# Side-chain replacements in an antibody against MLP328

The target is MLP-like protein 328 (MLP328) from Arabidopsis thaliana. Its binding site spans several strands, together with neighbouring helix and loop residues.

Target sequence: MATSGTYVTEVPLKGSAEKHYKRWRSENHLFPDAIGHHIQGVTIHDGEWDSHGAIKIWNYTCDGKPEVFKERREIDDENMAVTFRGLEGHVMEQLKVYDVIFQFIQKSPDDIICKITMIWEKQNDDMPEPSNYMKFVKSLAADMDDHVLKA

The binder is an antibody Fv with the starting sequence: VH: EVQLVQSGAEVKKPGSSVKVSCKASGYEFRTSAIGWVRQAPGQGLEWMGYIMPIFGTASYAQKFQGRVTITADESTTTAYMELSGLTSDDTAVYYCARYGWTNWAMDVWGQGTTVTVSS VL: EIVLTQSPDFQSVTPKEKVTITCRASQSIFNPLHWYQQKPDQPPKLLIKYASYSFSGVPSRFSGSGSGTDFTLTINGLEAEDAGTYYCHQLSNIPHTFGPGTKVDIK

Structure prediction before any mutation:
């Protein structure tokens, strides 16, 4: 009966870790065109599109349900990692802590992994663990793969 | 049948305030943004701000910052725009519009509310 | 703030001819740009979303193209009912600004 926890998973991707990282770090405006069945919109709330500490709002469909999410991002270029810290949205009605870290690691010239770390804490004991959100973010990374390769 | 129905026309004196309502129906009010756009006679469209009802806070164009308040009431599925310190330059038709969930565009518009500011 | 400009301001066009309207942004539009049509005494109506995708029920004579800073709305074979004012609209950044509009009349 965990009220908080950390999920970790790895998604195998192709191509360049740097190109995948750039997509998640700086080019979120490409998401609706690339994976529009998951992400219907991204808009900047505060800051610049590519800046540390920027706040963005995401419109997305998770488990067939439209949801909205506001996050502040943290950029770690040394490790090719971007963290989305949850501020507001449907997920924050379930969770009081929801931070998702996407890290891109080059394994060979053409093979990379996206390491996804999800740090979470429930609003209360009656809330479900966020396994559906982990499944969702895994699918984002996997489905974005082909579009990054074509870029 | 997604609809946005606005309150009726208003005549106001300079220095006063106006509050326009926008009643939404036929969709999930809390998850789609509502924006406010005005149009002075013979002029173009001017974005004023928007609110995402689930957040409860609004964002405004800098021109209107400090004079406009946009709110949403989930229990009545109604958005409001209040503009204070009115001048004759605020005479316009005021529209509310929904940002469509799948298209992120203003896909449904209210009928407009004419606000006339006269001395 | 992203400033949108449109060209031309006004266009009088013979029926069945092609209309081209341009929209230019002061900096790159990352996502999205939309086009609206407004007829006199009516609210605006969405025509083209994401620069190029027609909205449901929009006649096929309307099309959009462009990316970055330069966008075009084309009416291929103008009909009398197409008279009105056309606006581009960006949602890449707050404020979600509109272009100044292009008025299209039937000659």
């Amino acid at each position: 009966m965990a009220t908080s926890g950390t999920y970790v998973t790895e998604v195998p991707l192709k191509g360049s870790a740097e190109k995948h990282y750039k997509r998640w770090r700086s080019e979120n405006h490409l998401f609706p065109d690339a994976i529009g069945h998951h992400i219907q919109g991204v808009t900047i709330h505060d800051g610049e599109w590519d800046s540390h500490g920027a706040i963005k709002i995401w419109n997305y469909t998770c488990d067939g349900k439209p949801e909205v999410f506001k996050e502040r991002r943290e950029i770690d270029d040394e490790n090719m990692a971007v963290t989305f810290r949850g501020l507001e949205g449907h997920v924050m009605e379930q969770l009081k802590v929801y931070d998702v870290i996407f890290q891109f690691i080059q394994k060979s010239p053409d093979d990379i992994i996206c390491k996804i770390t999800m740090i979470w804490e429930k609003q209360n004991d009656d809330m479900p663990e966020p396994s559906n959100y982990m499944k969702f973010v895994k699918s984002l990374a996997a489905d974005m793969d082909d579009h990054v390769l074509k870029a | 049948e997604v609809q946005l129905v606005q309150s009726g026309a208003e005549v106001k004196k300079p220095g006063s305030s106006v509050k326009v309502s926008c009643k939404a129906s036929g969709y999930e009010f809390r998850t789609s943004a509502i924006g406010w756009v005005r149009q002075a006679p013979g002029q173009g469209l001017e974005w004023m701000g928007y609110i995402m009802p689930i957040f409860g806070t609004a964002s405004y164009a800098q021109k209107f910052q400090g004079r406009v308040t946009i709110t949403a009431d989930e229990s009545t599925t109604t958005a409001y725009m209040e503009l204070s310190g009115l001048t004759s330059d605020d005479t316009a038709v005021y529209y509310c519009a929904r940002y469509g969930w799948t298209n992120w565009a203003m896909d449904v518009w209210g009928q407009g509310t004419t606000v006339t500011v006269s001395s | 703030e992203i400033v949108l400009t449109q060209s031309p301001d006004f266009q009088s066009v013979t029926p069945k001819e092609k209309v081209t309207i341009t929209c230019r942004a002061s900096q790159s539009i990352f996502n999205p740009l939309h086009w609206y049509q407004q007829k006199p005494d009516q609210p605006p109506k969405l025509l083209i979303k994401y620069a190029s995708y027609s909205f449901s029920g929009v006649p096929s004579r309307f099309s959009g193209s462009g990316s970055g800073t330069d966008f075009t709305l084309t009416i291929n074979g103008l009909e009398a009912e197409d008279a009105g004012t056309y606006y581009c609209h960006q949602l890449s950044n707050i404020p979600h600004t509109f272009g100044p509009g292009t008025k299209v009349d039937i000659k």

Binder residues carry the prefix VH or VL, and those without a prefix belong to the target. Numbering is sequential along each chain. Every structure and binding outcome here comes from computation, not experiment. Each mutant is compared with its parent sequence, the best design up to that point.

## 1. VL I94→V

Does VL I94→V weaken the interaction with the target? No, the predicted interaction is essentially unaffected. In CDR-L3, isoleucine rests against strand residue H45, whereas the shorter valine only grazes I44. Hydrogen bonds from VL Y50 to Q40 and VL S92 to W49 also disappear, so the contacts do not explain the tolerance. The parent sequence stays.

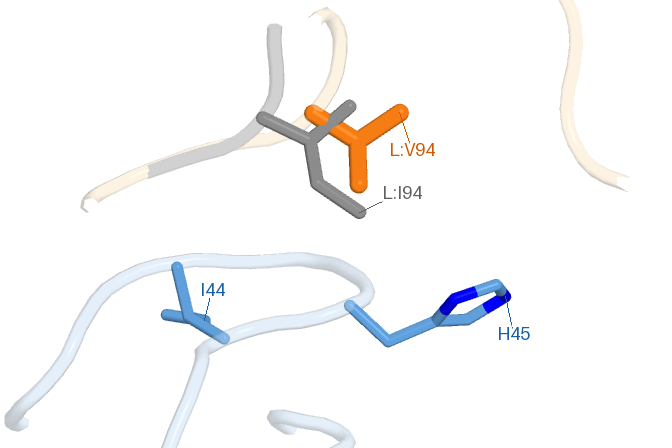
VL I94→V is shown near I44 and H45, with the old side chain gray, the new one orange and target residues blue. Each close-up shows one of several predicted models, with close polar atoms joined by dashes; the text follows the consensus of the predictions, so the two can differ.

## 2. VL I94→L

Does VL I94→L hurt binding? No, it is predicted to help. Leucine lies against H45 as isoleucine does, while VL Y50 loses its hydrogen bond to the Q40 backbone. Moving the branch point farther from the backbone may ease the fit, but no new contact accounts for the gain. The replacement is carried forward.

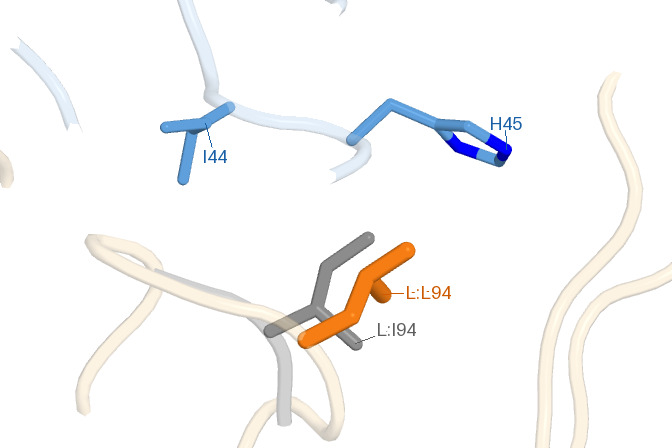
VL I94→L is shown beside I44 and H45.

## 3. VH T102→H

Should VH T102→H be considered a gain-of-binding mutant? No, its computed effect is neutral. Threonine and histidine both touch Q40 from CDR-H3, so the larger ring finds no new partner. Elsewhere, W49 gains a hydrogen bond from VL S92 and loses contact with VL N31. Threonine remains.

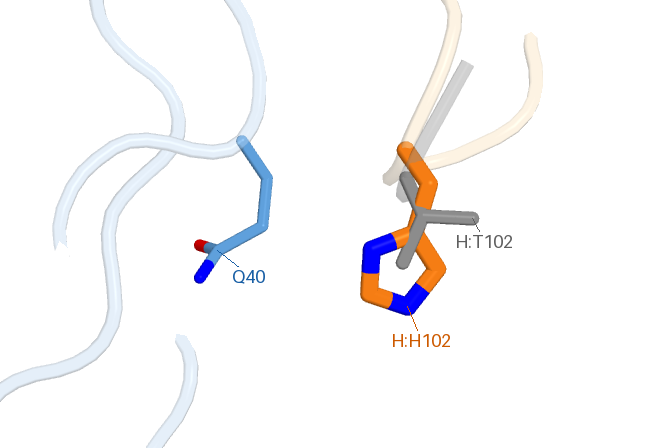
VH T102→H is shown with Q40.

## 4. VH Y50→W

If the VH Y50→W mutant were made, would it lose grip on the target? No, its modelled grip would tighten greatly. Tyrosine in CDR-H2 only brushes H45 and I57, but tryptophan settles against T43 and I57. Its broader ring probably covers this strand surface better.

Nearby, VH T31 gains contact with P66 and a hydrogen bond to H90, and VH I54 exchanges V68 for E93. Tryptophan joins the parent sequence.

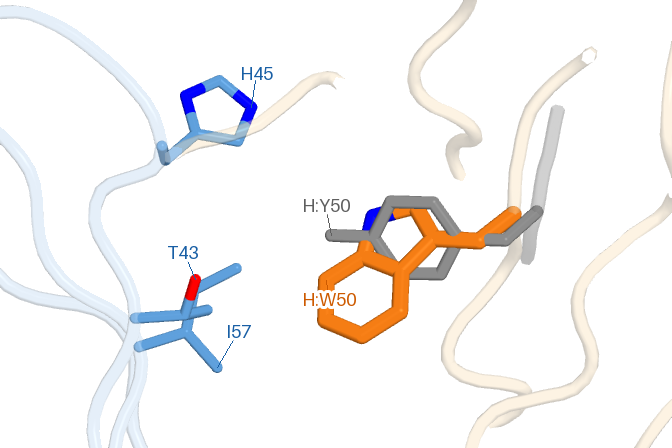
VH Y50→W is shown with T43, H45 and I57.

## 5. VH W104→Q

If VH W104→Q went into the binder, would the complex be more or less stable? Less stable, according to the prediction. This CDR-H3 tryptophan spreads across G41, T43, I57 and N59, while glutamine reaches only G41 and T43. VH T31 also loses P66 and H90. A flexible amide seems a poor substitute for a flat ring bridging strands, and tryptophan stays.

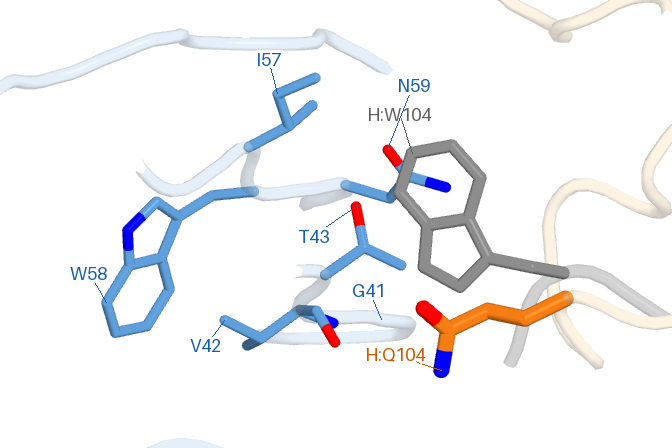
VH W104→Q is shown among G41, T43, I57 and N59.

## 6. VH W50→T

How does VH W50→T stack up against the parent sequence? Far behind it in predicted binding. Threonine gives up T43 and I57 and makes no lasting target contact, and VH T31 loses P66 and H90. The short side chain probably leaves a gap that a new hydrogen bond from the VH G56 backbone to E88 cannot offset. Tryptophan is retained.

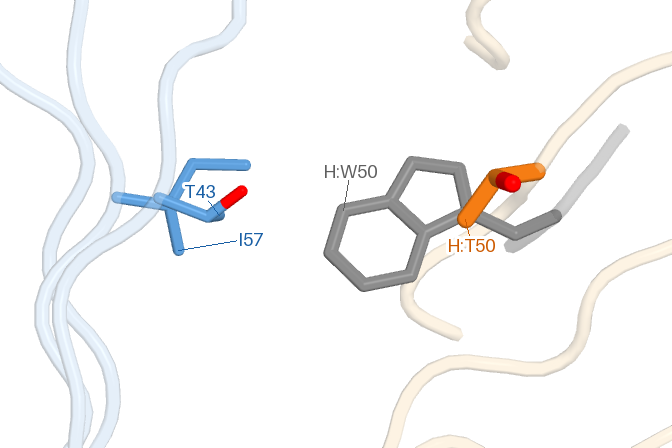
VH W50→T is shown with T43 and I57.

## 7. VH W101→A

Does VH W101→A weaken the interaction? No, the computed interaction tightens. The CDR-H3 tryptophan hydrogen-bonds to Q40 and touches Q40, N59, Y60, P66, E67 and V68. Alanine keeps only the P66 contact and an existing hydrogen bond from its backbone to N59.

Meanwhile, VH F55 reaches F69 and VH W104 reaches Q40. The bulky ring may have kept these neighbours from settling, so a side chain with many contacts is not necessarily useful. Alanine is carried forward.

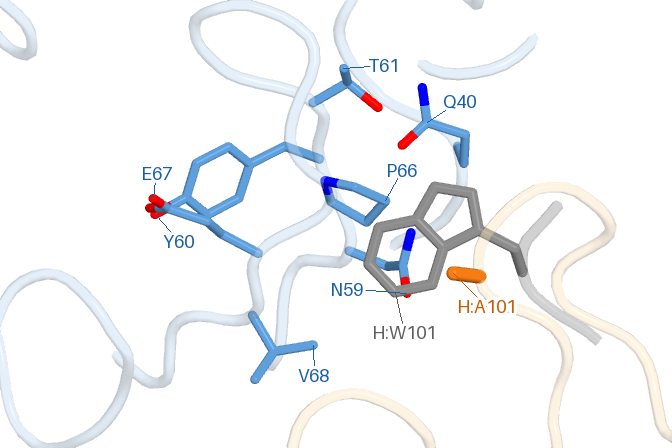
VH W101→A is shown with Q40, N59, Y60, P66, E67 and V68.

## 8. VH F55→Y

Does VH F55→Y hurt binding? Yes, it hurts predicted binding severely. Phenylalanine in CDR-H2 nestles among I57, V68, F69, K70, E88 and G89, but tyrosine retains only E88 and G89. Both VH W50 and VH W104 lose T43, although new hydrogen bonds form elsewhere. The added hydroxyl probably fits badly in this partly hydrophobic patch and displaces the ring. Phenylalanine stays.

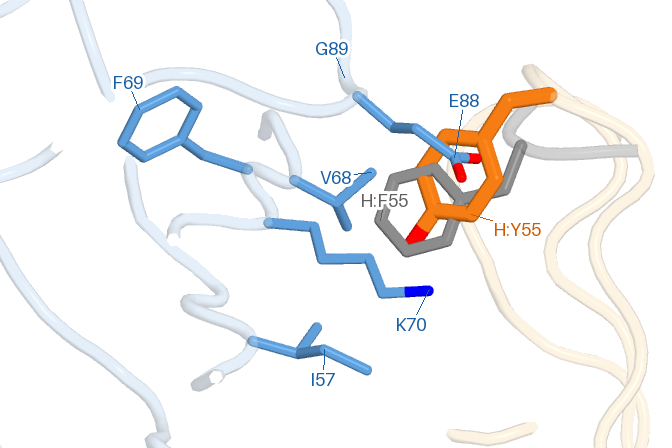
VH F55→Y is shown among I57, V68, F69, K70, E88 and G89.

## 9. VL S92→V

Should VL S92→V be considered a gain-of-binding mutant? No, a large loss of binding is predicted. The backbone at this CDR-L3 position still hydrogen-bonds to T43 and I44, but serine's hydrogen bond to W49 becomes a nonpolar contact. VL N93 also loses I44, and VH F55 loses F69 and G89. The missing hydroxyl, the added branched bulk or both may be responsible. Serine remains.

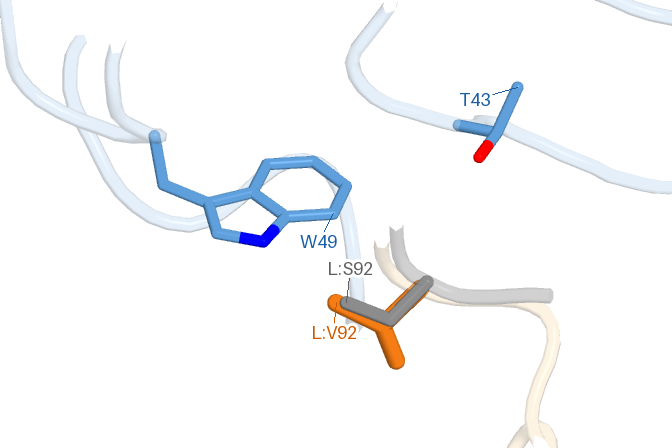
VL S92→V is shown with T43 and W49.

## 10. VL P32→N

If the VL P32→N mutant were made, would it lose grip? No, its expected grip stays about the same. Proline in CDR-L1 has no consistent target contact, and asparagine merely skims H29, V42 and W49. VL Y53 and VL N93 gain hydrogen bonds, while VL F30 trades L30 and D33 for W49. These shifts may cancel out, and the parent sequence is unchanged.

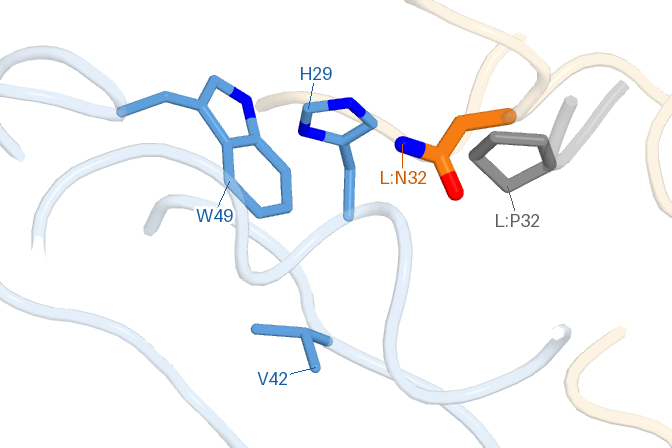
VL P32→N is shown near H29, V42 and W49.

## 11. VL P32→H

If VL P32→H went into the binder, would the complex be more or less stable? Slightly more stable, as modelled. Where proline makes no lasting contact, histidine hydrogen-bonds to the H29 backbone and leans on H29 and W49. The surrounding shifts resemble those seen with asparagine, suggesting that the ring's own contacts supply the small gain. Histidine enters the parent sequence.

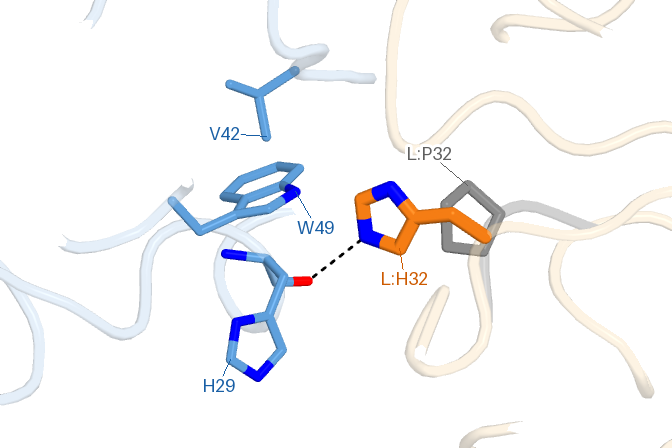
VL P32→H is shown near H29, V42 and W49.

## 12. VL L94→S

How does VL L94→S stack up against the parent sequence? Slightly behind it in computed binding. Serine preserves the backbone hydrogen bond with I44 but loses leucine's contact with H45. VH T31 also loses P66 and H90, and VH F55 loses F69. The surviving backbone pairing may limit the cost of a small polar side chain. Leucine stays.

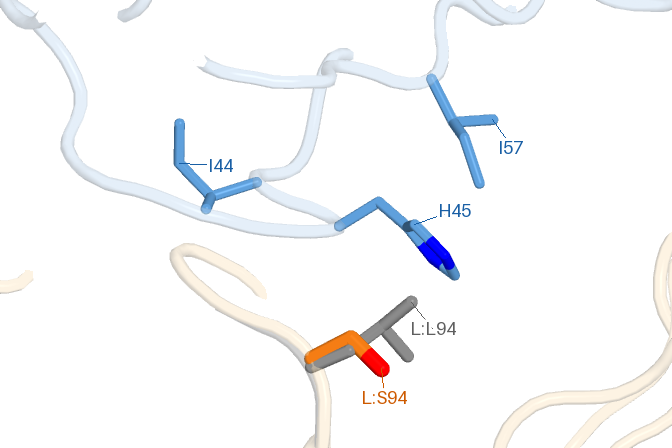
VL L94→S is shown with I44, H45 and I57.

## 13. VL N93→W

Does VL N93→W weaken the interaction? No, the modelled interaction hardly changes. Both residues touch I44 from CDR-L3. Tryptophan swaps asparagine's hydrogen bond to W49 for packing against it, and hydrogen-bonds to the G47 backbone. VL S92 now bonds to W49 through its backbone instead of its side chain. The exchange appears even, and asparagine is kept.

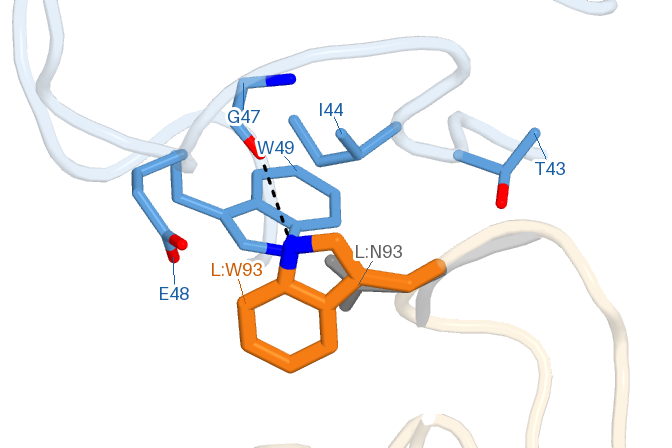
VL N93→W is shown with I44, G47 and W49.

## 14. VL L94→I

Does VL L94→I hurt binding? No, predicted binding is essentially unchanged. Isoleucine keeps the I44 backbone pairing and the H45 contact and adds T43, while VH F55 loses F69 and VL N93 loses its hydrogen bond to W49. Leucine's earlier advantage does not recur, so it may depend on the surrounding sequence. Leucine remains.

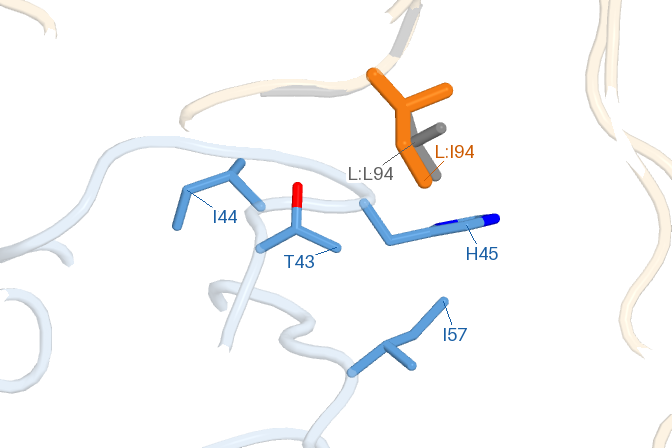
VL L94→I is shown with T43, I44, H45 and I57.

## What the target asks of a binder

The best design overall is mutant 11, which combines VH Y50→W, VH W101→A, VL P32→H and VL I94→L. Its predicted binding is far better than that of the starting sequence, and its interface is modelled with confidence.

Final sequence: VH: EVQLVQSGAEVKKPGSSVKVSCKASGYEFRTSAIGWVRQAPGQGLEWMGWIMPIFGTASYAQKFQGRVTITADESTTTAYMELSGLTSDDTAVYYCARYGATNWAMDVWGQGTTVTVSS VL: EIVLTQSPDFQSVTPKEKVTITCRASQSIFNHLHWYQQKPDQPPKLLIKYASYSFSGVPSRFSGSGSGTDFTLTINGLEAEDAGTYYCHQLSNLPHTFGPGTKVDIK

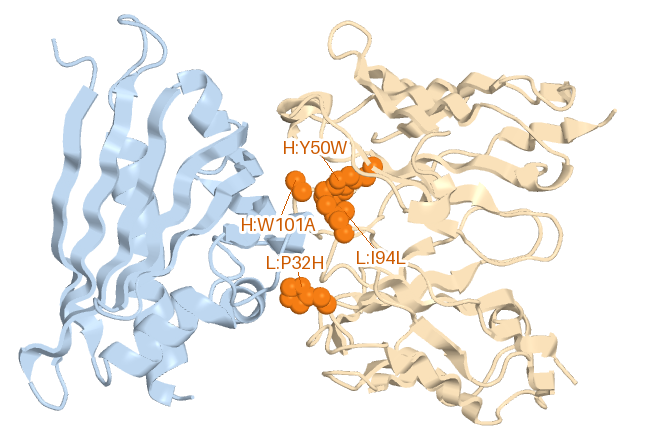
The whole complex is shown with the target pale blue, the binder pale orange and the side chains that differ from the start as orange spheres.

The predictions favor aromatic coverage of the target's strands, with tryptophan at VH 50 and VH 104 near T43 and phenylalanine at VH 55 among I57, V68 and K70. Bulk does not help everywhere, since alanine is preferred to tryptophan at VH 101.

In VL, they favor a CDR-L3 backbone bonded to T43 and I44, serine at VL 92 for its hydrogen bond to W49, and an aliphatic residue such as leucine at VL 94. Histidine at VL 32 adds a little, while VL 93 and VH 102 accept the larger residues tried without benefit. The replacements most strongly disfavored are threonine at VH 50, tyrosine at VH 55 and valine at VL 92, followed by glutamine at VH 104 and, mildly, serine at VL 94.